Interviewer: The starting design is a nanobody against the CST complex subunit TEN1, with each chain numbered sequentially rather than by an antibody scheme.

Target: MLPSAGVYYFPWEINSSVPEGQTLRTFGRLCCYDLARSEAILTTQHNSAQYQVCVDTEFVEPFQALVGSSYMVLGEAEHREETSSPVVKARILSCVEGMNVALLEQAIQEQRKYFKERQEQRESSTS

Starting nanobody: EVQLVESGGGVVQPGGSLRLSCVASRISVSIYGMAWYRQTPGNQRDWLATIASNGYTTYADSVKGRFTVSRDNAKNTVYLQMNSLRPEDTALYYCRDLFHRYWGQGTLVTVSS

A model of the two together, with the target as the first chain:
Amino acid sequence: MLPSAGVYYFPWEINSSVPEGQTLRTFGRLCCYDLARSEAILTTQHNSAQYQVCVDTEFVEPFQALVGSSYMVLGEAEHREETSSPVVKARILSCVEGMNVALLEQAIQEQRKYFKERQEQRESSTS
Amino acid sequence: EVQLVESGGGVVQPGGSLRLSCVASRISVSIYGMAWYRQTPGNQRDWLATIASNGYTTYADSVKGRFTVSRDNAKNTVYLQMNSLRPEDTALYYCRDLFHRYWGQGTLVTVSS
């Protein structure tokens, strides 16, 4: 049985350090979509900055883009020579209007705290 | 190759206004979403405003209500109208498309009395 899909990344964490092929989940507001290139940009504001996630939409076409709407993406990170940040090759790209983004952020942070504590307990037990 | 050329910077008194222009080549400003940034010496570039492909705009809190981003698709140009300028707005201003990583040389805005 495959493990659960995707590690949650905040959009501002998606950078050159993300491992090639990493399955991840992230989110953002659709800013633009280029049908000819099968590429979309999700944007998120955090701490007075805007972060962009580039999404390859090839595997989710036909994609009916609602520019301005909130989306959740699940896919694999792919590093490309022309960009400093990886592209997320989407397997799922879903409009999530009505989702409480602040609560989602809180849940992600609490999940990370839980797994960090389990990892530290495991490492203590084995050393 | 993609080129973005910023212009319209200059020296202005506090409270004044300027309109910056960003002319794009080899990309369409209406497809790729466009953003404005600024940079002061020793600091990273700060995001200011974005215009999405459908014309929807977003702004950093520091400039909301004072700056307006717009575009003219026929001229393939994006504008930043800056009103009620303050000394802390002094910076080098850049435009950028959201798909590509290139930066132009920027246009300098100085706000001083």

How does it sit?

Designer: Mostly against the target's strands. The binder's Ser53, in CDR2, forms backbone hydrogen bonds with target Cys31, while Leu98 and Phe99 in CDR3 cover the area around target Ile41. CDR1 meets target Asp34, and the binder's Trp47, Thr50 and Thr58 gather around target Gln50. All structures and binding effects here are computed predictions, not experimental measurements.

Interviewer: What happens with Tyr32 to Asp in CDR1 and Asn54 to Asp in CDR2?

Designer: The pair is expected to help and becomes the baseline. Asp32 trades a hydrogen bond to target Asp34 for a nearby like charge, and Asp54 still touches target Val67 but cannot donate a hydrogen bond to its backbone. Those changes don't explain the gain, though new hydrogen bonds from binder Asp61 and His100 to target Ser48 and Gln52 may contribute.

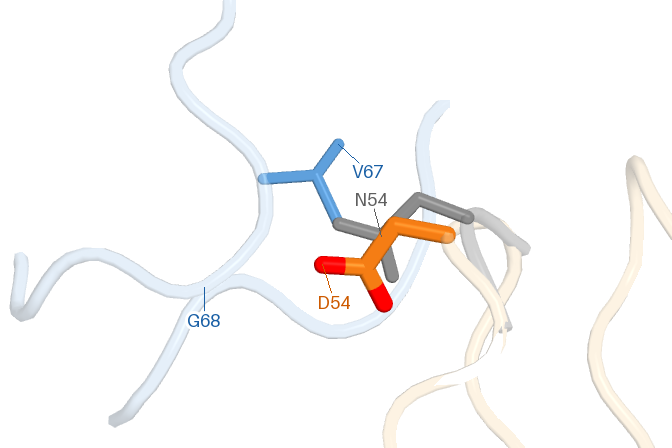
Asn54 to Asp near target Val67 and Gly68, with the old side chain gray, the new one orange and target residues blue. Throughout, dashed lines are the polar contacts of just the one model drawn; the description keeps to bonds found in a majority of the models.

Interviewer: And Thr50 to Ser with Tyr56 to Glu, both in CDR2?

Designer: That comes out far behind in the prediction, with no reliable placement of the binder. Thr50 hydrogen-bonds to target Gln50, and Tyr56 rests against target Arg29. Serine keeps the hydroxyl but lacks a methyl group, and glutamate removes the ring, so lost packing could be responsible.

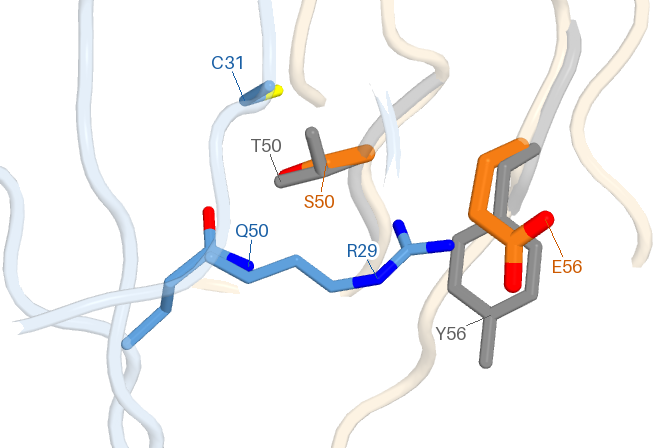
Thr50 to Ser and Tyr56 to Glu, overlaid on the earlier pose near target Arg29, Cys31 and Gln50.

Interviewer: How about Ala52 to Glu in CDR2 and Leu98 to Phe in CDR3?

Designer: These are computed to be strongly unfavorable, and the pose becomes uncertain. Both original residues touch target Cys31. A partly buried charge or a rigid ring might fit poorly there, but the trial cannot separate them.

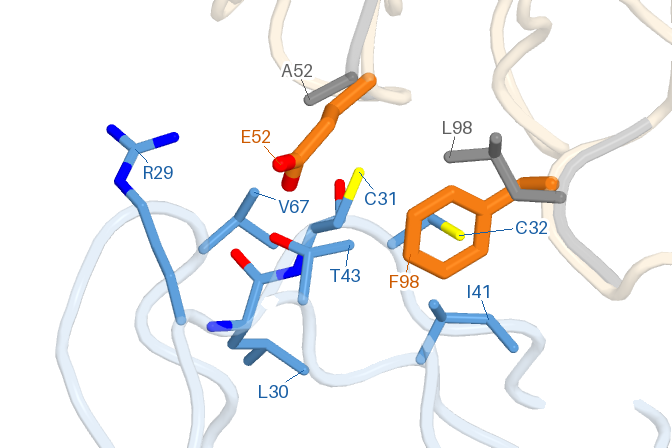
Ala52 to Glu and Leu98 to Phe, superimposed on the earlier pose around target Cys31, Cys32 and Ile41.

Interviewer: What if Ala52 to Ile accompanies Tyr56 to Glu?

Designer: The prediction is about level, so the baseline stays. Ile52 reaches target Val67 as well as Cys31, and Glu56 forms a salt bridge with target Arg29, while binder Asp61 loses its bond to target Ser48. Glu56 is tolerable here, which casts suspicion on Ser50 in the earlier pairing.

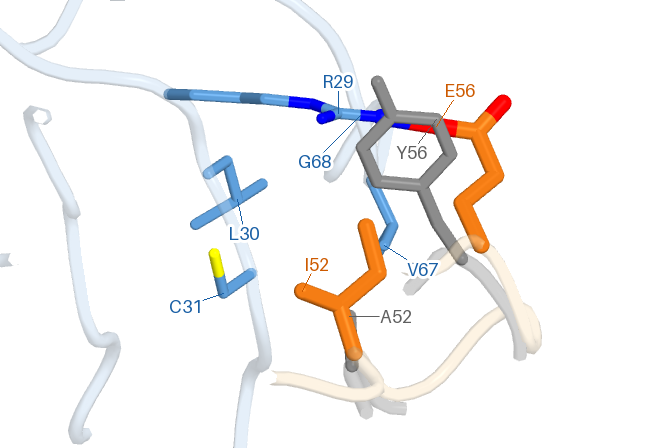
Ala52 to Ile and Tyr56 to Glu beside target Arg29, Cys31 and Val67.

Interviewer: What about Ala52 to Ser with His100 to Gly in CDR3?

Designer: They are expected to hurt badly, leaving no dependable pose. Serine puts a polar group where alanine meets target Cys31. Glycine removes the side chain that hydrogen-bonds to target Gln52, and may also loosen CDR3.

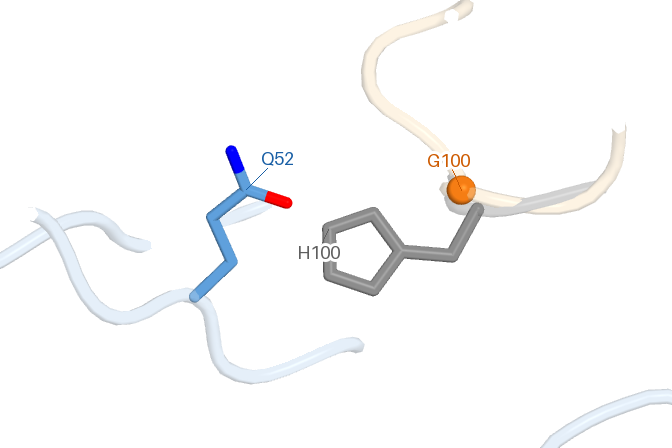
His100 to Gly, laid over the earlier pose beside target Gln52.

Interviewer: Suppose Ala52 to Ser goes with the reversal Asp32 to Tyr?

Designer: That variant falls far behind in the prediction. Tyr32 regains its hydrogen bond to target Asp34, and Ser52 still touches target Cys31. However, binder Phe99 loses contact with target Asp34, and binder Arg101 with target Arg37. Restoring a hydrogen bond need not improve the whole interface.

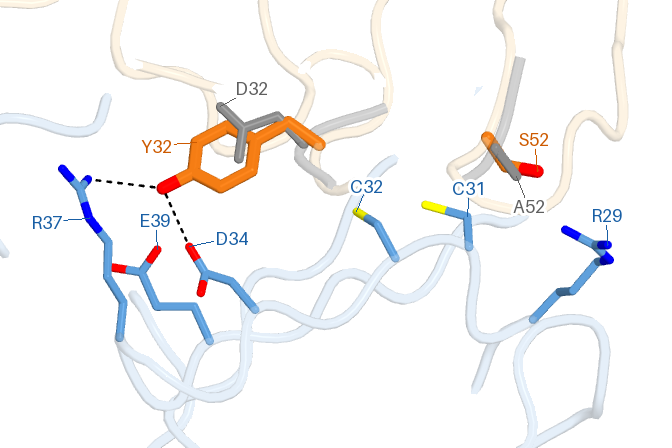
Asp32 to Tyr and Ala52 to Ser near target Cys31, Asp34 and Arg37.

Interviewer: How do Tyr56 to Phe and Phe99 to Tyr fare?

Designer: They are computed to be highly unfavorable, without a trustworthy docking. One removes a hydroxyl from the ring beside target Arg29. The other adds one to a ring nestled against target Cys32, Asp34, Glu39, Ala40 and Ile41, where it might lack room or a partner.

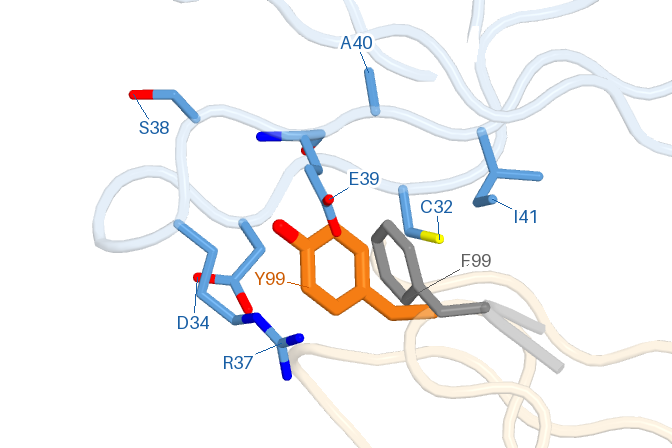
Phe99 to Tyr, overlaid on the earlier pose among target Cys32, Asp34, Glu39 and Ile41.

Interviewer: And Ala52 to Ser with the reversal Asp54 to Asn?

Designer: The predicted effect is roughly neutral, and neither is kept. Asn54 recovers its hydrogen bond to the backbone of target Val67, and Ser52 stays against target Cys31. Since serine is tolerated here, Gly100 and Tyr32 look the likelier problems in its other pairings. By inference, Asp32 matters more than Asp54.

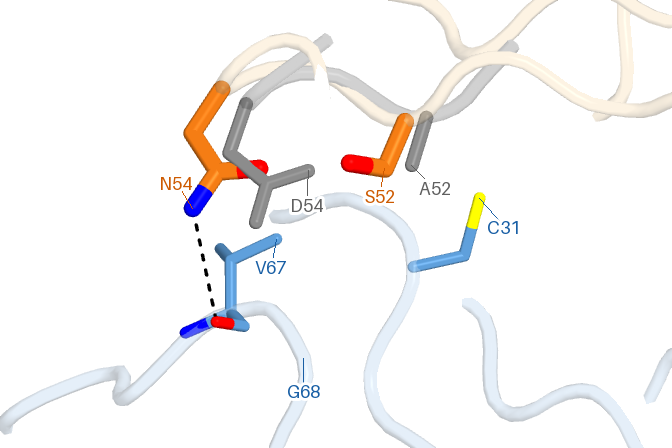
Ala52 to Ser and Asp54 to Asn beside target Cys31, Val67 and Gly68.

Interviewer: What do Thr58 to Asp and Tyr59 to Val do in CDR2?

Designer: Together they come out ahead in the prediction and form the new baseline. Residue 58 exchanges contacts with target Gln45 and Gln50 for a salt bridge with target Arg29. Residue 59 has no consistent contact before or after. Binder Asp32 also pairs with target Arg37, and framework Tyr37 bonds to target Gln52. Complementary charge is a plausible explanation, though neither replacement is isolated.

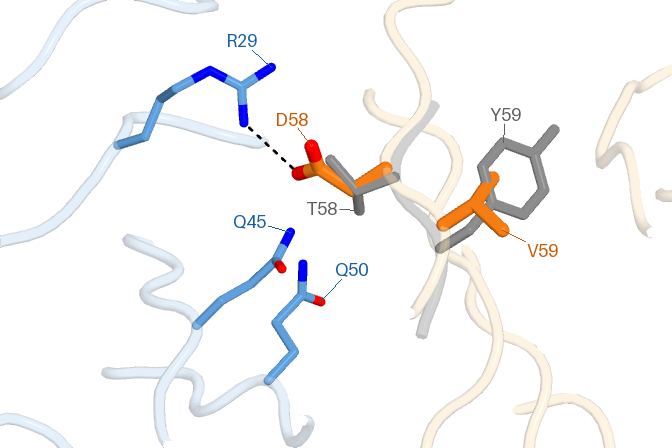
Thr58 to Asp and Tyr59 to Val near target Arg29, Gln45 and Gln50.

Interviewer: What about Gly33 to Phe in CDR1 with Tyr56 to Trp?

Designer: These are expected to hurt severely, and no convincing complex emerges. Gly33 just grazes target Cys32, so a ring may not fit there. Tryptophan also removes the hydroxyl of Tyr56, a residue now hydrogen-bonded to target Arg29.

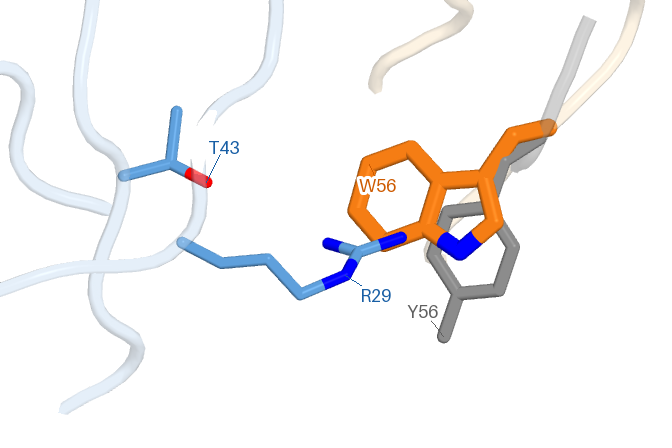
Tyr56 to Trp, superimposed on the earlier pose near target Arg29 and Thr43.

Interviewer: And Ile31 to Arg with Asp32 to Glu, in CDR1?

Designer: That is computed to be unfavorable. Ile31 lies against target Asp34, but arginine forms no salt bridge there and only brushes target Cys32. Glu32 keeps the like charge near target Asp34 while losing the bridge to target Arg37. Opposite charges seem to need suitable geometry too.

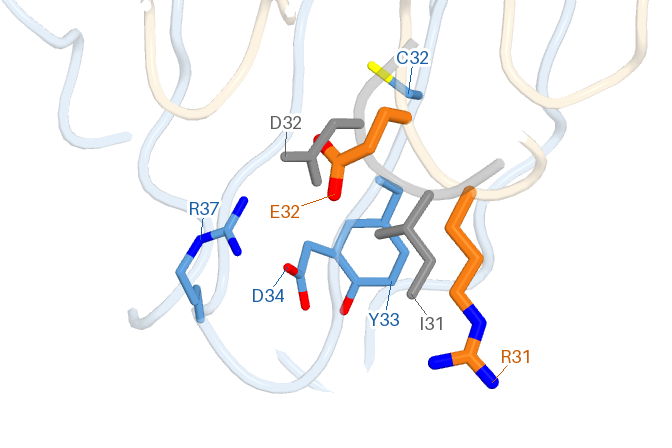
Ile31 to Arg and Asp32 to Glu near target Cys32, Asp34 and Arg37.

Interviewer: How does Asp58 to Leu with Leu98 to Ile do?

Designer: It lands well behind in the prediction. Leu58 cannot pair with target Arg29 and hardly reaches target Thr43 and Gln50. Ile98, branching closer to the backbone, keeps target Ile41 but swaps Cys31 and Gln52 for Cys32. Binder Asp32 loses its salt bridge too, so several losses may add up.

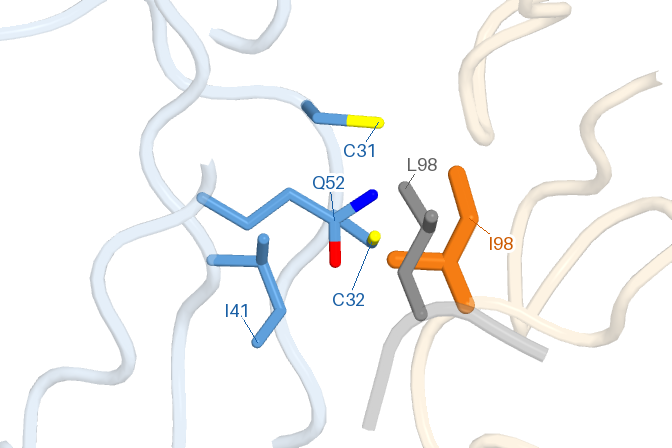
Leu98 to Ile among target Cys31, Cys32, Ile41 and Gln52.

Interviewer: What happens with Gly33 to Leu and Phe99 to Tyr?

Designer: A large unfavorable effect is computed, and the binder's position is unresolved. Both original residues lie by target Cys32, so added bulk at either could crowd that strand.

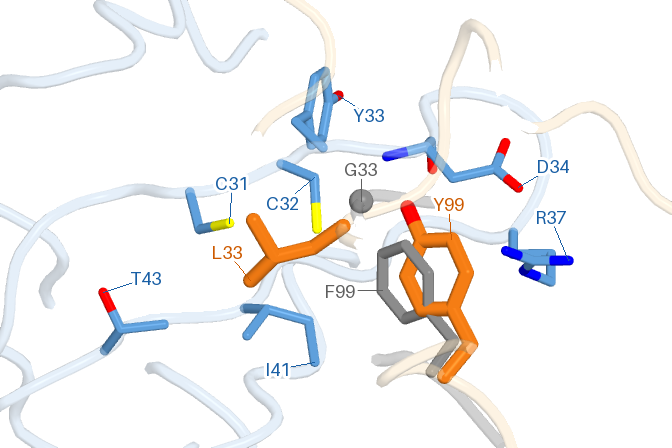
Gly33 to Leu and Phe99 to Tyr, laid over the earlier pose around target Cys32, Asp34 and Ile41.

Interviewer: And Tyr56 to Thr with Phe99 to Tyr?

Designer: This is expected to hurt greatly, again with no credible pose. Threonine probably cannot reach target Arg29 as tyrosine does. Tyr99 has now fared poorly with different partners, suggesting that the patch around target Ile41 prefers a plain ring, though that replacement never appears alone.

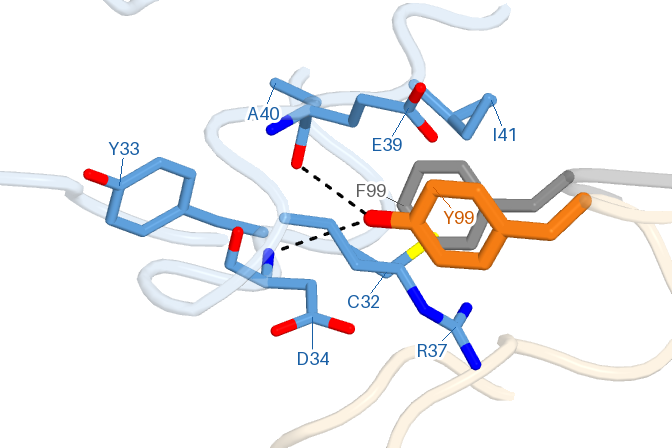
Phe99 to Tyr beside target Cys32, Asp34, Glu39 and Ile41.

Interviewer: What about Val29 to Ile in CDR1 and His100 to Tyr?

Designer: They are expected to help, and both enter the baseline. Residue 29 makes no lasting target contact either way. His100 only skims target Arg37, whereas tyrosine lies against it and forms a hydrogen bond, as suits an aromatic ring with a hydroxyl. Meanwhile, binder Asp32 loses both its bridge to that arginine and its close approach to target Asp34.

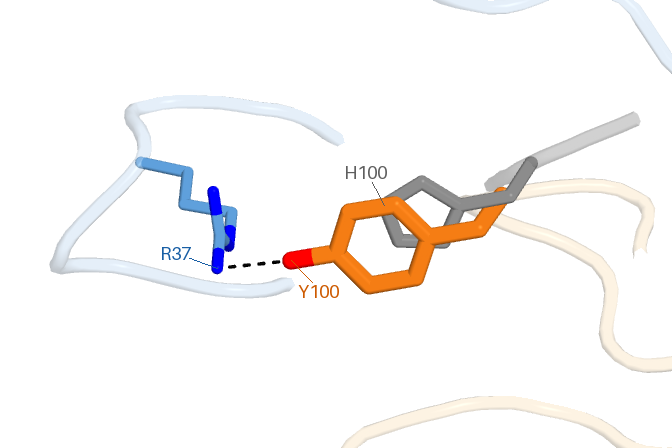
His100 to Tyr beside target Arg37.

Interviewer: And Ile31 to Met with the reversal Tyr100 to His?

Designer: The prediction is essentially unchanged, so the baseline holds. Methionine preserves the contact with target Asp34, and histidine hydrogen-bonds to target Arg37 with less packing. That cautions against crediting tyrosine alone for the previous gain.

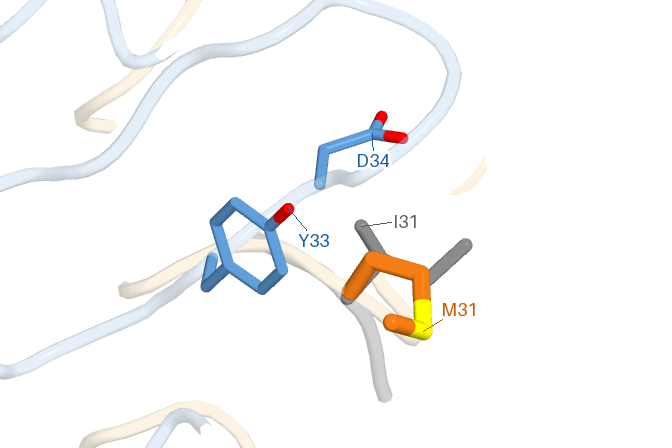
Ile31 to Met near target Tyr33 and Asp34.

Interviewer: How about Asp32 to Trp and Tyr56 to Leu?

Designer: They come out far behind in the prediction, with the binding arrangement in doubt. Tryptophan adds bulk where Asp32 lightly touches target Cys32. Tyr56 now spans target Arg29, Cys31, Val67 and Gly68 and bonds to the backbone of target Leu30, which leucine's side chain cannot do. Either could be responsible.

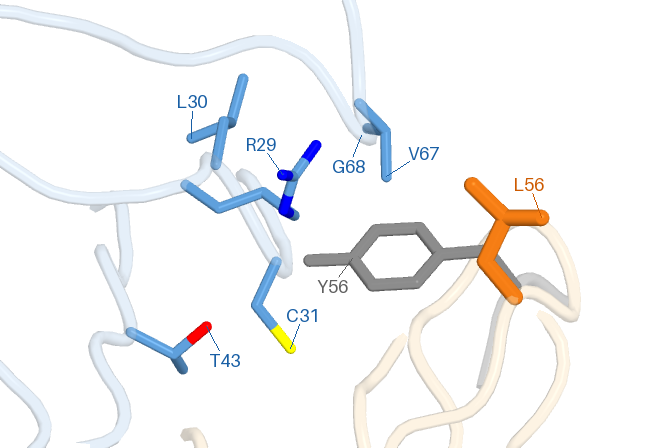
Tyr56 to Leu near target Arg29, Leu30, Cys31 and Val67.

Interviewer: Which design is best overall?

Designer: The one carrying Val29 to Ile, Tyr32 to Asp, Asn54 to Asp, Thr58 to Asp, Tyr59 to Val and His100 to Tyr. It comes out far ahead of the start in the prediction, with a confidently modelled interface.

Its sequence: EVQLVESGGGVVQPGGSLRLSCVASRISISIDGMAWYRQTPGNQRDWLATIASDGYTDVADSVKGRFTVSRDNAKNTVYLQMNSLRPEDTALYYCRDLFYRYWGQGTLVTVSS

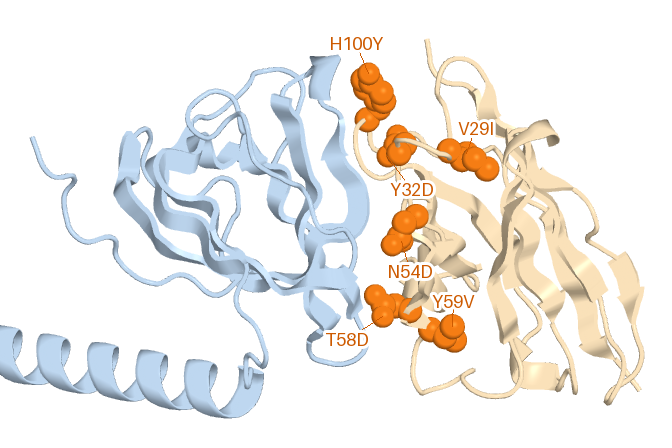
The final complex, with the target pale blue, the binder pale orange and side chains differing from the start as orange spheres.

Interviewer: So what does this target want from a binder?

Designer: The predictions favor close packing along its strands, with polar partners for its arginines. In the binder, that means Leu98 and Phe99 over target Cys32 and Ile41, Ser53 paired with the backbone of target Cys31, and Trp47 and Thr50 at target Gln50. Target Arg29 suits an aspartate at binder position 58 with Tyr56 alongside, although glutamate at 56 is tolerated in one pairing. Target Arg37 suits a hydrogen-bonding ring at position 100, tyrosine or histidine. The predictions also favor aspartate at binder position 32, a nonpolar side chain at 31 and an uncharged one at 52.

They disfavor bulk at binder positions 32 and 33, a hydroxyl on Phe99, reshaping Leu98, trimming Thr50 and glycine at 100. Because every trial pairs replacements, these preferences remain inferences.